# Fitting a nanobody to a mixed polar and hydrophobic site on an archaeal epimerase

The chemical problem at this site is that hydrophobic and charged groups lie close together. A binder has to cover exposed valine, leucine, proline and phenylalanine side chains while finding partners for the glutamines, carboxylates and arginine around them, all of which are costly to take out of water. The target is an archaeal methylmalonyl-CoA epimerase, possibly a single domain of it.

Target sequence: MTNGTVNHIGIATLSLDKSEELWSKLGFSPSVDQINQEQGVKIRYMEGMGRTRIELLEPIDEESPVGRFIESSGPGVQQIAVNVADIKSTISELTEIGVRMVSDDPIIGSEGHRIAFIHPSSAGGVLIELVESSK

Starting nanobody sequence: EVQLVESGGGLVQPGGSLRLSCAASGFTFSSSDMSWVRQAPGKGLEWIGRISSKGTTHYNPSLKSLVTISRDNSKNTLYLQMNSLRAEDTATYYCATDEDVMGVYIMEYWGQGTTVTVSS

The two are predicted to dock like this:
Amino acid sequence: MTNGTVNHIGIATLSLDKSEELWSKLGFSPSVDQINQEQGVKIRYMEGMGRTRIELLEPIDEESPVGRFIESSGPGVQQIAVNVADIKSTISELTEIGVRMVSDDPIIGSEGHRIAFIHPSSAGGVLIELVESSK
Amino acid sequence: EVQLVESGGGLVQPGGSLRLSCAASGFTFSSSDMSWVRQAPGKGLEWIGRISSKGTTHYNPSLKSLVTISRDNSKNTLYLQMNSLRAEDTATYYCATDEDVMGVYIMEYWGQGTTVTVSS
């Protein structure tokens, strides 16, 4: 069952430290940095009072996907991730109504949850991540 | 239709070497970035490394000294050379396509895997 909850909003930035300054002033607290070598990205979550996190994404180098995103589109919102209870069922339902998925099967994300992506062409130009949660 | 078929797995003694192959068809292999991933019994997936269409490699730092990824675009084949194998390298090894979608690498198509067992 999906209840319309947002897991995180990914924001591509050239500098975690610089981007953090605004989010801290807005009442968010930084997490410990995580490095995802597979994606070539350094991640800092900014957590507020709600359940939705801000995910700051700094490329490890200019050739990483986030680096390419910044080069082509500039720093900014890179993705919105929403929670789903049963990711396979959700992919099936979305596909049945004509939503384009980036891939047909879920993968394991950096935090160990099953994830999948809705192609931006079906989401008004936004990359949407589905994150399977036990809730 | 995209197909990826791994081969070359089997039983090998500790300290040994093994080269895995991944035969690709149904897409333009020479334009595709590719990854190797493994899964030890009862464990999660572990990304080994990636090779770009131009031959540039990036490796999981924990495995960098043990593996070499290469490709032969004329044969539509991806390779994984593994050296100095240990019991903990026992796993099923998969090749996968890798695509950059708006700042995220996505491994969309996967092979069925080939099993490597390192046992004394």

All structures and binding effects here are computed, and none has been measured. Residues are numbered sequentially along each chain, with no antibody numbering scheme.

In the starting model, the binder's third hypervariable loop, CDR3, makes most of the contacts. Its Val101, Met102, Val104 and Ile106 cover a hydrophobic patch formed by target Val102, Phe117, Pro120 and Leu127. Binder Asp100 forms a salt bridge with Arg68 on a target helix, while binder Trp47, Arg50 and Pro61 meet the target loop bearing Gln37 and Glu38. Each step applies a pair of swaps to the incumbent, the best design so far.

## CDR3 along the target helix

The first step combines Y105R and I106L in CDR3, and it is predicted to weaken binding. Binder Arg105 keeps the tyrosine's backbone hydrogen bond to target Gln39 and its contact with Pro65, and adds a bond to the backbone of Glu38. However, both it and binder Arg50 now lie near the like charge of target Arg68. Arg50 loses its own bond to Glu38, and binder Trp47 and Pro61 leave target Gln37. Since binder Leu106 covers the same residues as the isoleucine, repulsion is a plausible explanation, though the swaps are not separated. The starting design stays.

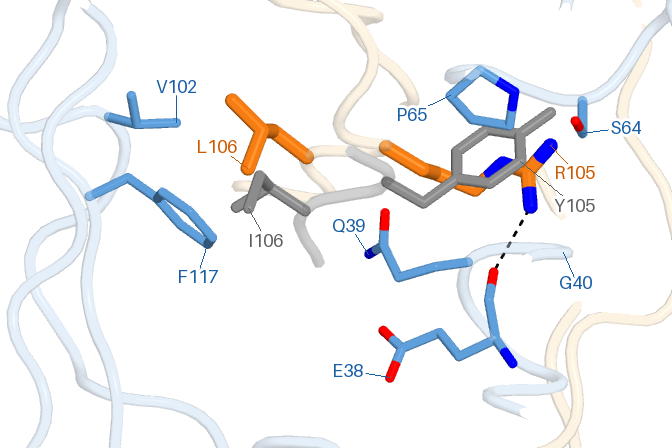
Y105R and I106L near target Glu38, Gln39, Pro65, Val102 and Phe117, with old side chains in gray, new ones in orange and target residues in blue. In every panel, a dashed line is a polar contact in that particular model; a bond that most other predictions lack is treated as absent in the text.

Next comes G103R with I106L, which the calculation strongly disfavors. Binder Gly103 only grazes target Pro65, Val66, Phe69 and Gln78, and the variant has no reliable docked structure. Glycine lets a backbone approach a surface closely, so a long, charged side chain may simply have nowhere to go.

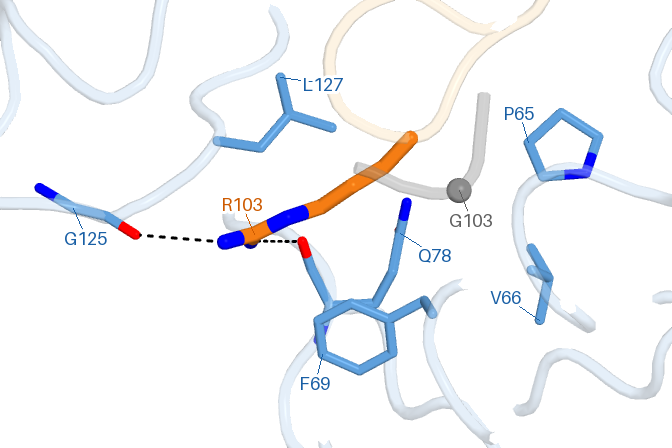
G103R among target Pro65, Val66, Phe69 and Gln78.

V101G with V104F, again in CDR3, is inferior by the score. In the incumbent, binder Val101 rests on target Val102, and binder Val104 on target Phe117 and Leu127. The swaps delete one small hydrophobic side chain and turn the other into a bulky ring, which could spoil the fit. The variant's placement is too uncertain to confirm that.

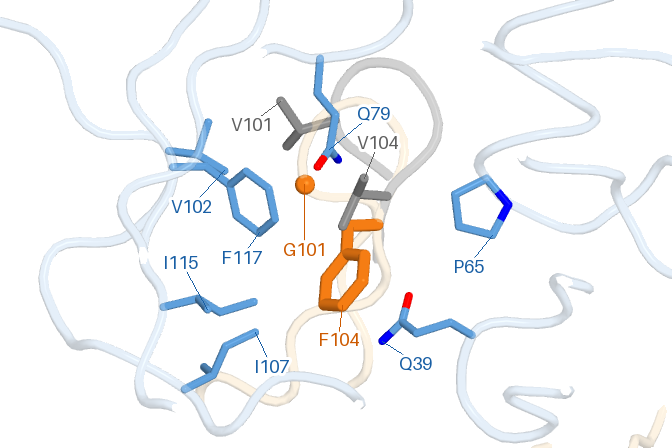
V104F and V101G with target Gln39, Val102, Ile107, Ile115 and Phe117.

Pairing G103F with E108D is predicted to impair binding severely. Binder Glu108, late in CDR3, lies against target Ser103, and aspartate offers the same charge with less reach. Phenylalanine at binder position 103 introduces bulk beside the helix, as arginine did. No dependable complex emerges, so crowding remains an inference, though it fits both replacements of the glycine.

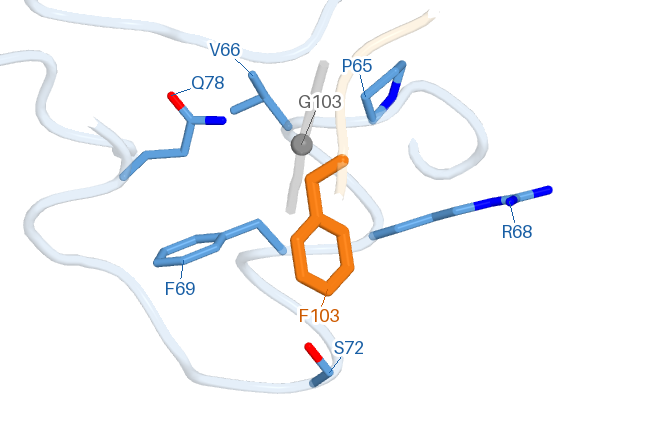
G103F beside target Pro65, Val66, Arg68, Phe69 and Gln78.

## The hydrophobic patch and its polar rim

R50T in CDR2 and I106T in CDR3 are together predicted to be highly deleterious. Threonine is probably too short to reproduce the arginine's hydrogen bond to the backbone of target Glu38. At binder position 106, it brings a hydroxyl to a spot where isoleucine lay on the nonpolar target Val102 and Phe117. Either could matter, and the variant cannot be placed with confidence. The starting design is still the incumbent.

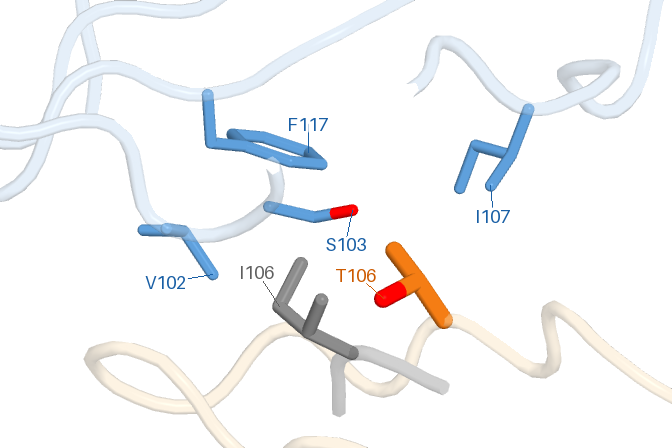
I106T near target Val102, Ser103, Ile107 and Phe117.

The following step, V104R with I106F, is predicted to improve binding. Binder Arg104 keeps the valine's contact with target Phe117 and exchanges Leu127 for Gln39. Arginine may suit this boundary because its aliphatic stem can lie against a ring while its charged tip stays in polar surroundings. Binder Phe106 presents a broader face to target Val102 and Phe117.

Elsewhere, binder Thr56 and His58 in CDR2 gain hydrogen bonds to target Glu63 and Asp61, respectively, while binder Val101 and Glu108 give up their contacts with target Val102 and Ser103. The credit belongs to the pair, and both swaps are carried forward in the new incumbent.

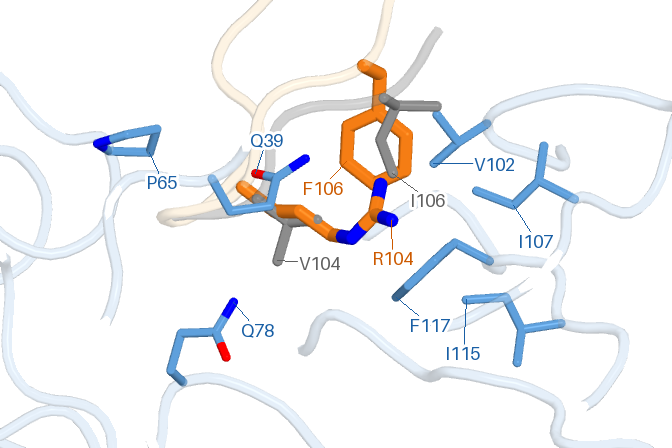
V104R and I106F with target Gln39, Val102, Ile107 and Phe117.

D33G in CDR1 with Y105F in CDR3 is far inferior to that incumbent by the score. Binder Asp33 forms a salt bridge with target Arg68 in the incumbent, and binder Tyr105 hydrogen-bonds to the same arginine. The swaps remove both interactions, although Phe105 keeps the backbone bond to target Gln39 and the contact with Pro65. Binder Thr56 also parts from target Glu63. A likely reading is that Arg68 needs polar partners when the binder sits over it.

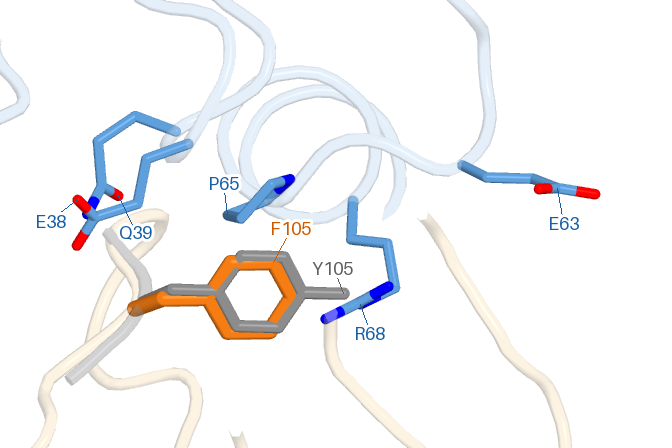
Y105F near target Gln39, Glu63, Pro65 and Arg68.

With M102W and G103A, adjacent swaps in CDR3, binding is predicted to weaken sharply. Binder Trp102 retains the methionine's backbone bond to target Gln78 and most of its packing, and reaches Phe69. Binder Ala103 presses on target Val66, Phe69 and Gln78, which glycine only brushed. But binder Val101 comes off target Pro120, binder Arg104 leaves target Gln39, and the bond from binder Thr56 to target Glu63 breaks. The added bulk may gain local contact by displacing the rest of the interface.

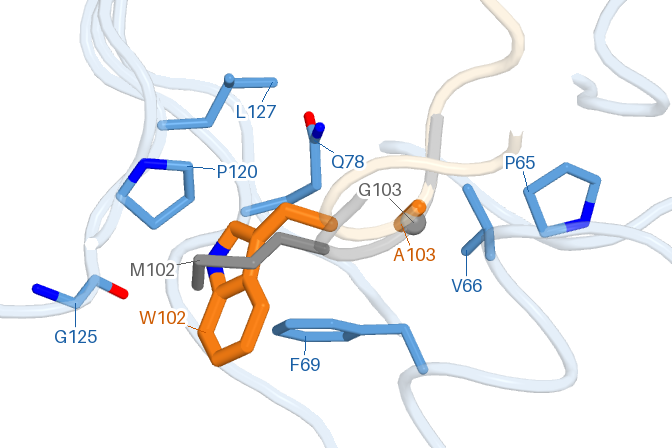
M102W and G103A among target Val66, Phe69, Gln78, Pro120 and Leu127.

## CDR2 and the middle of CDR3

The combination of H58N in CDR2 and the reversion R104V is disfavored by the calculation. Binder Asn58 hydrogen-bonds to target Gln37, where the histidine bonded to Asp61. Binder Val104 still touches target Phe117 but no longer Gln39, and binder Phe106 slips off Phe117. New contacts, including a bond from binder Ser52 to target Glu63, apparently do not compensate.

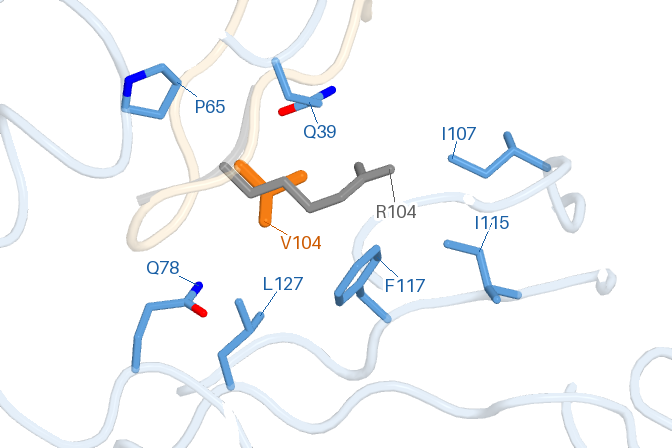
R104V with target Gln39, Gln78, Phe117 and Leu127.

M102G with Y105F is predicted to be roughly neutral, so the incumbent stays. Binder Gly102 gives up the methionine's packing on target Pro120, Gly125, Val126 and Leu127, and binder Phe105 loses the hydrogen bond to target Arg68. Their backbone bonds to target Gln78 and Gln39 survive. The contacts do not explain why so much packing can go at no apparent cost, but the main chain may matter most here. The result also shifts suspicion toward D33G in its earlier pairing with Y105F, without isolating it.

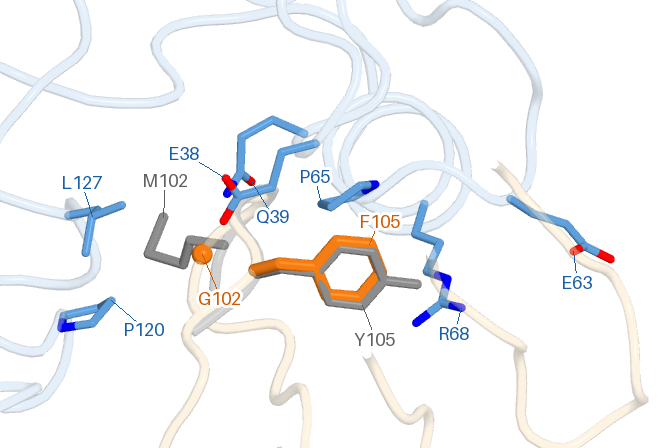
M102G and Y105F near target Gln39, Pro65, Arg68, Pro120 and Leu127.

R104Y together with F106L is predicted to impair binding greatly. These replace the binder side chains that lie on target Gln39, Val102 and Phe117, and no trustworthy arrangement of the complex is found. As with the earlier phenylalanine, a rigid ring at position 104 may fit less well than compact valine or flexible arginine. The smaller leucine at 106 could also contribute.

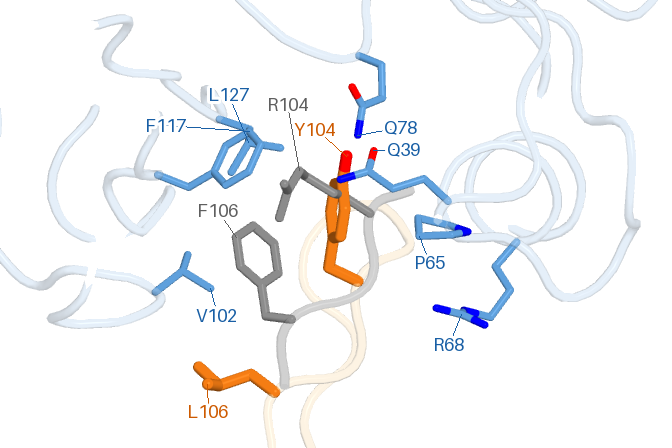
R104Y and F106L with target Gln39, Val102, Phe117 and Leu127.

Combining H58N with V101I leaves the score essentially unchanged, and neither swap is kept. Binder Ile101 adds target Val102 to the valine's contact with Pro120. Binder Asn58 finds no stable partner this time, so the bond to target Asp61 goes, as does the hold of binder Thr56 on target Glu63. Extra hydrophobic contact may offset the polar losses, or both effects may be small.

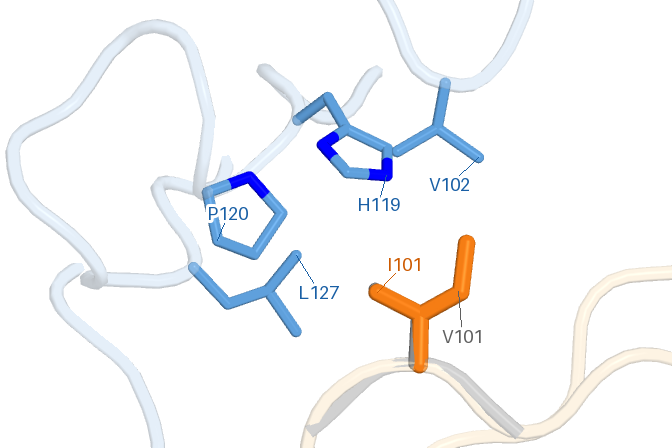
V101I beside target Val102, His119, Pro120 and Leu127.

R50H with F106Y is heavily disfavored by the calculation. Histidine is shorter than arginine and usually uncharged, so it may miss the backbone of target Glu38. Tyrosine brings a hydroxyl toward the nonpolar target Val102 and Phe117. This echoes the threonine swaps at the same binder positions, but once more the binding geometry is unresolved and the blame cannot be divided.

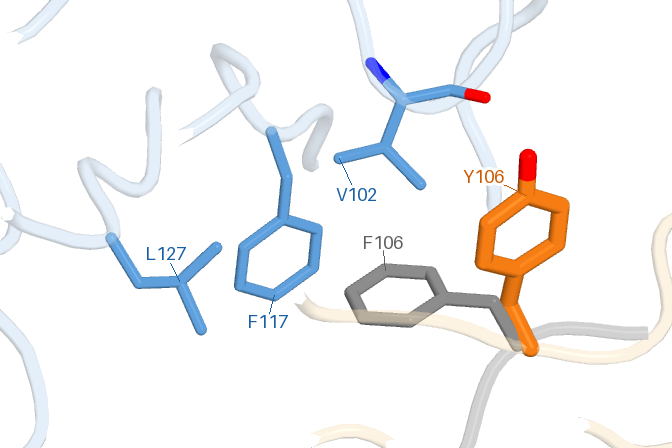
F106Y, with the variant laid onto the earlier design's pose, near target Val102, Phe117 and Leu127.

## The start of CDR3 and neighbouring CDR1

D100E with R104V is predicted to weaken binding by a large margin. Binder Glu100 still rests on target Pro65 but loses the aspartate's salt bridge to Arg68, which suggests that side-chain length matters as well as charge. Binder Val104 makes only glancing contact, where arginine lay against target Gln39 and Phe117. Binder Val101 regains target Val102, but the incumbent holds.

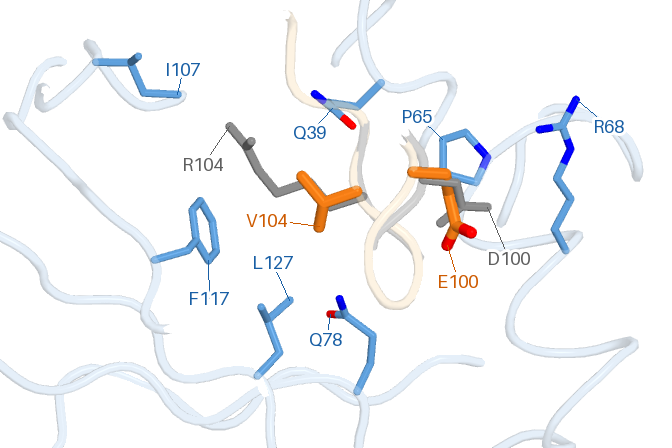
R104V and D100E with target Gln39, Pro65, Arg68 and Phe117.

S32A in CDR1 with D98L in CDR3 is predicted to strengthen binding substantially, and both swaps are kept. Neither position makes a lasting contact with the target, before or after. Elsewhere, binder Arg50 gains a hydrogen bond to the backbone of target Gln37, and binder Ser52 gains one to target Glu63. Binder Thr56 and Met107 lose packing on target Glu63 and Glu38, respectively. These shifts do not readily explain so large an effect. The less polar side chains may help the loops settle into their bound shape, but that is conjecture.

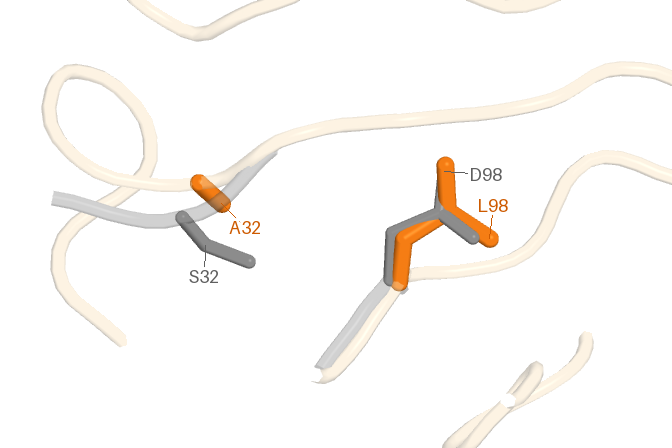
S32A and D98L on the binder, with no target residue close enough to be drawn.

## The interface as a whole

The best design overall carries S32A, D98L, V104R and I106F. It is far superior to the start by the score, and its interface is predicted with confidence.

Final nanobody sequence: EVQLVESGGGLVQPGGSLRLSCAASGFTFSSADMSWVRQAPGKGLEWIGRISSKGTTHYNPSLKSLVTISRDNSKNTLYLQMNSLRAEDTATYYCATLEDVMGRYFMEYWGQGTTVTVSS

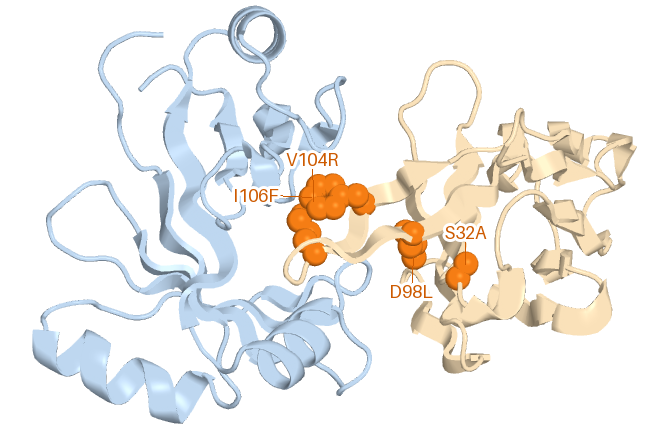
The whole final complex, with the target in pale blue, the binder in pale orange and the side chains that differ from the start as orange spheres.

The predictions favor a binder that covers the hydrophobic patch without overfilling it. That means phenylalanine at 106 over target Val102, Phe117 and Leu127, arginine at 104 between target Phe117 and Gln39, and valine or isoleucine at 101 on target Pro120. They favor glycine at 103, whose backbone bonds to that of target Val66 in the final model. Binder positions 102 and 105 supply backbone bonds to target Gln78 and Gln39, and tolerate being trimmed together.

Around that core, the predictions favor aspartates at binder positions 33 and 100 for target Arg68, and arginine at 50 for the backbone of target Gln37 and Glu38, a loop also covered by binder Trp47. Hydrogen-bonding side chains at 52, 56 and 58 meet target Glu63 and Asp61. Away from direct contact, binder Ala32 and Leu98 are favored as a pair.

Because every swap came with a partner, the cautions are inferences too. The calculations argue against added bulk at 102 and 103, aromatic rings at 104, hydroxyl groups or leucine at 106, a shorter residue at 50, and either removing salt bridges to target Arg68 or placing a positive charge beside it at binder position 105.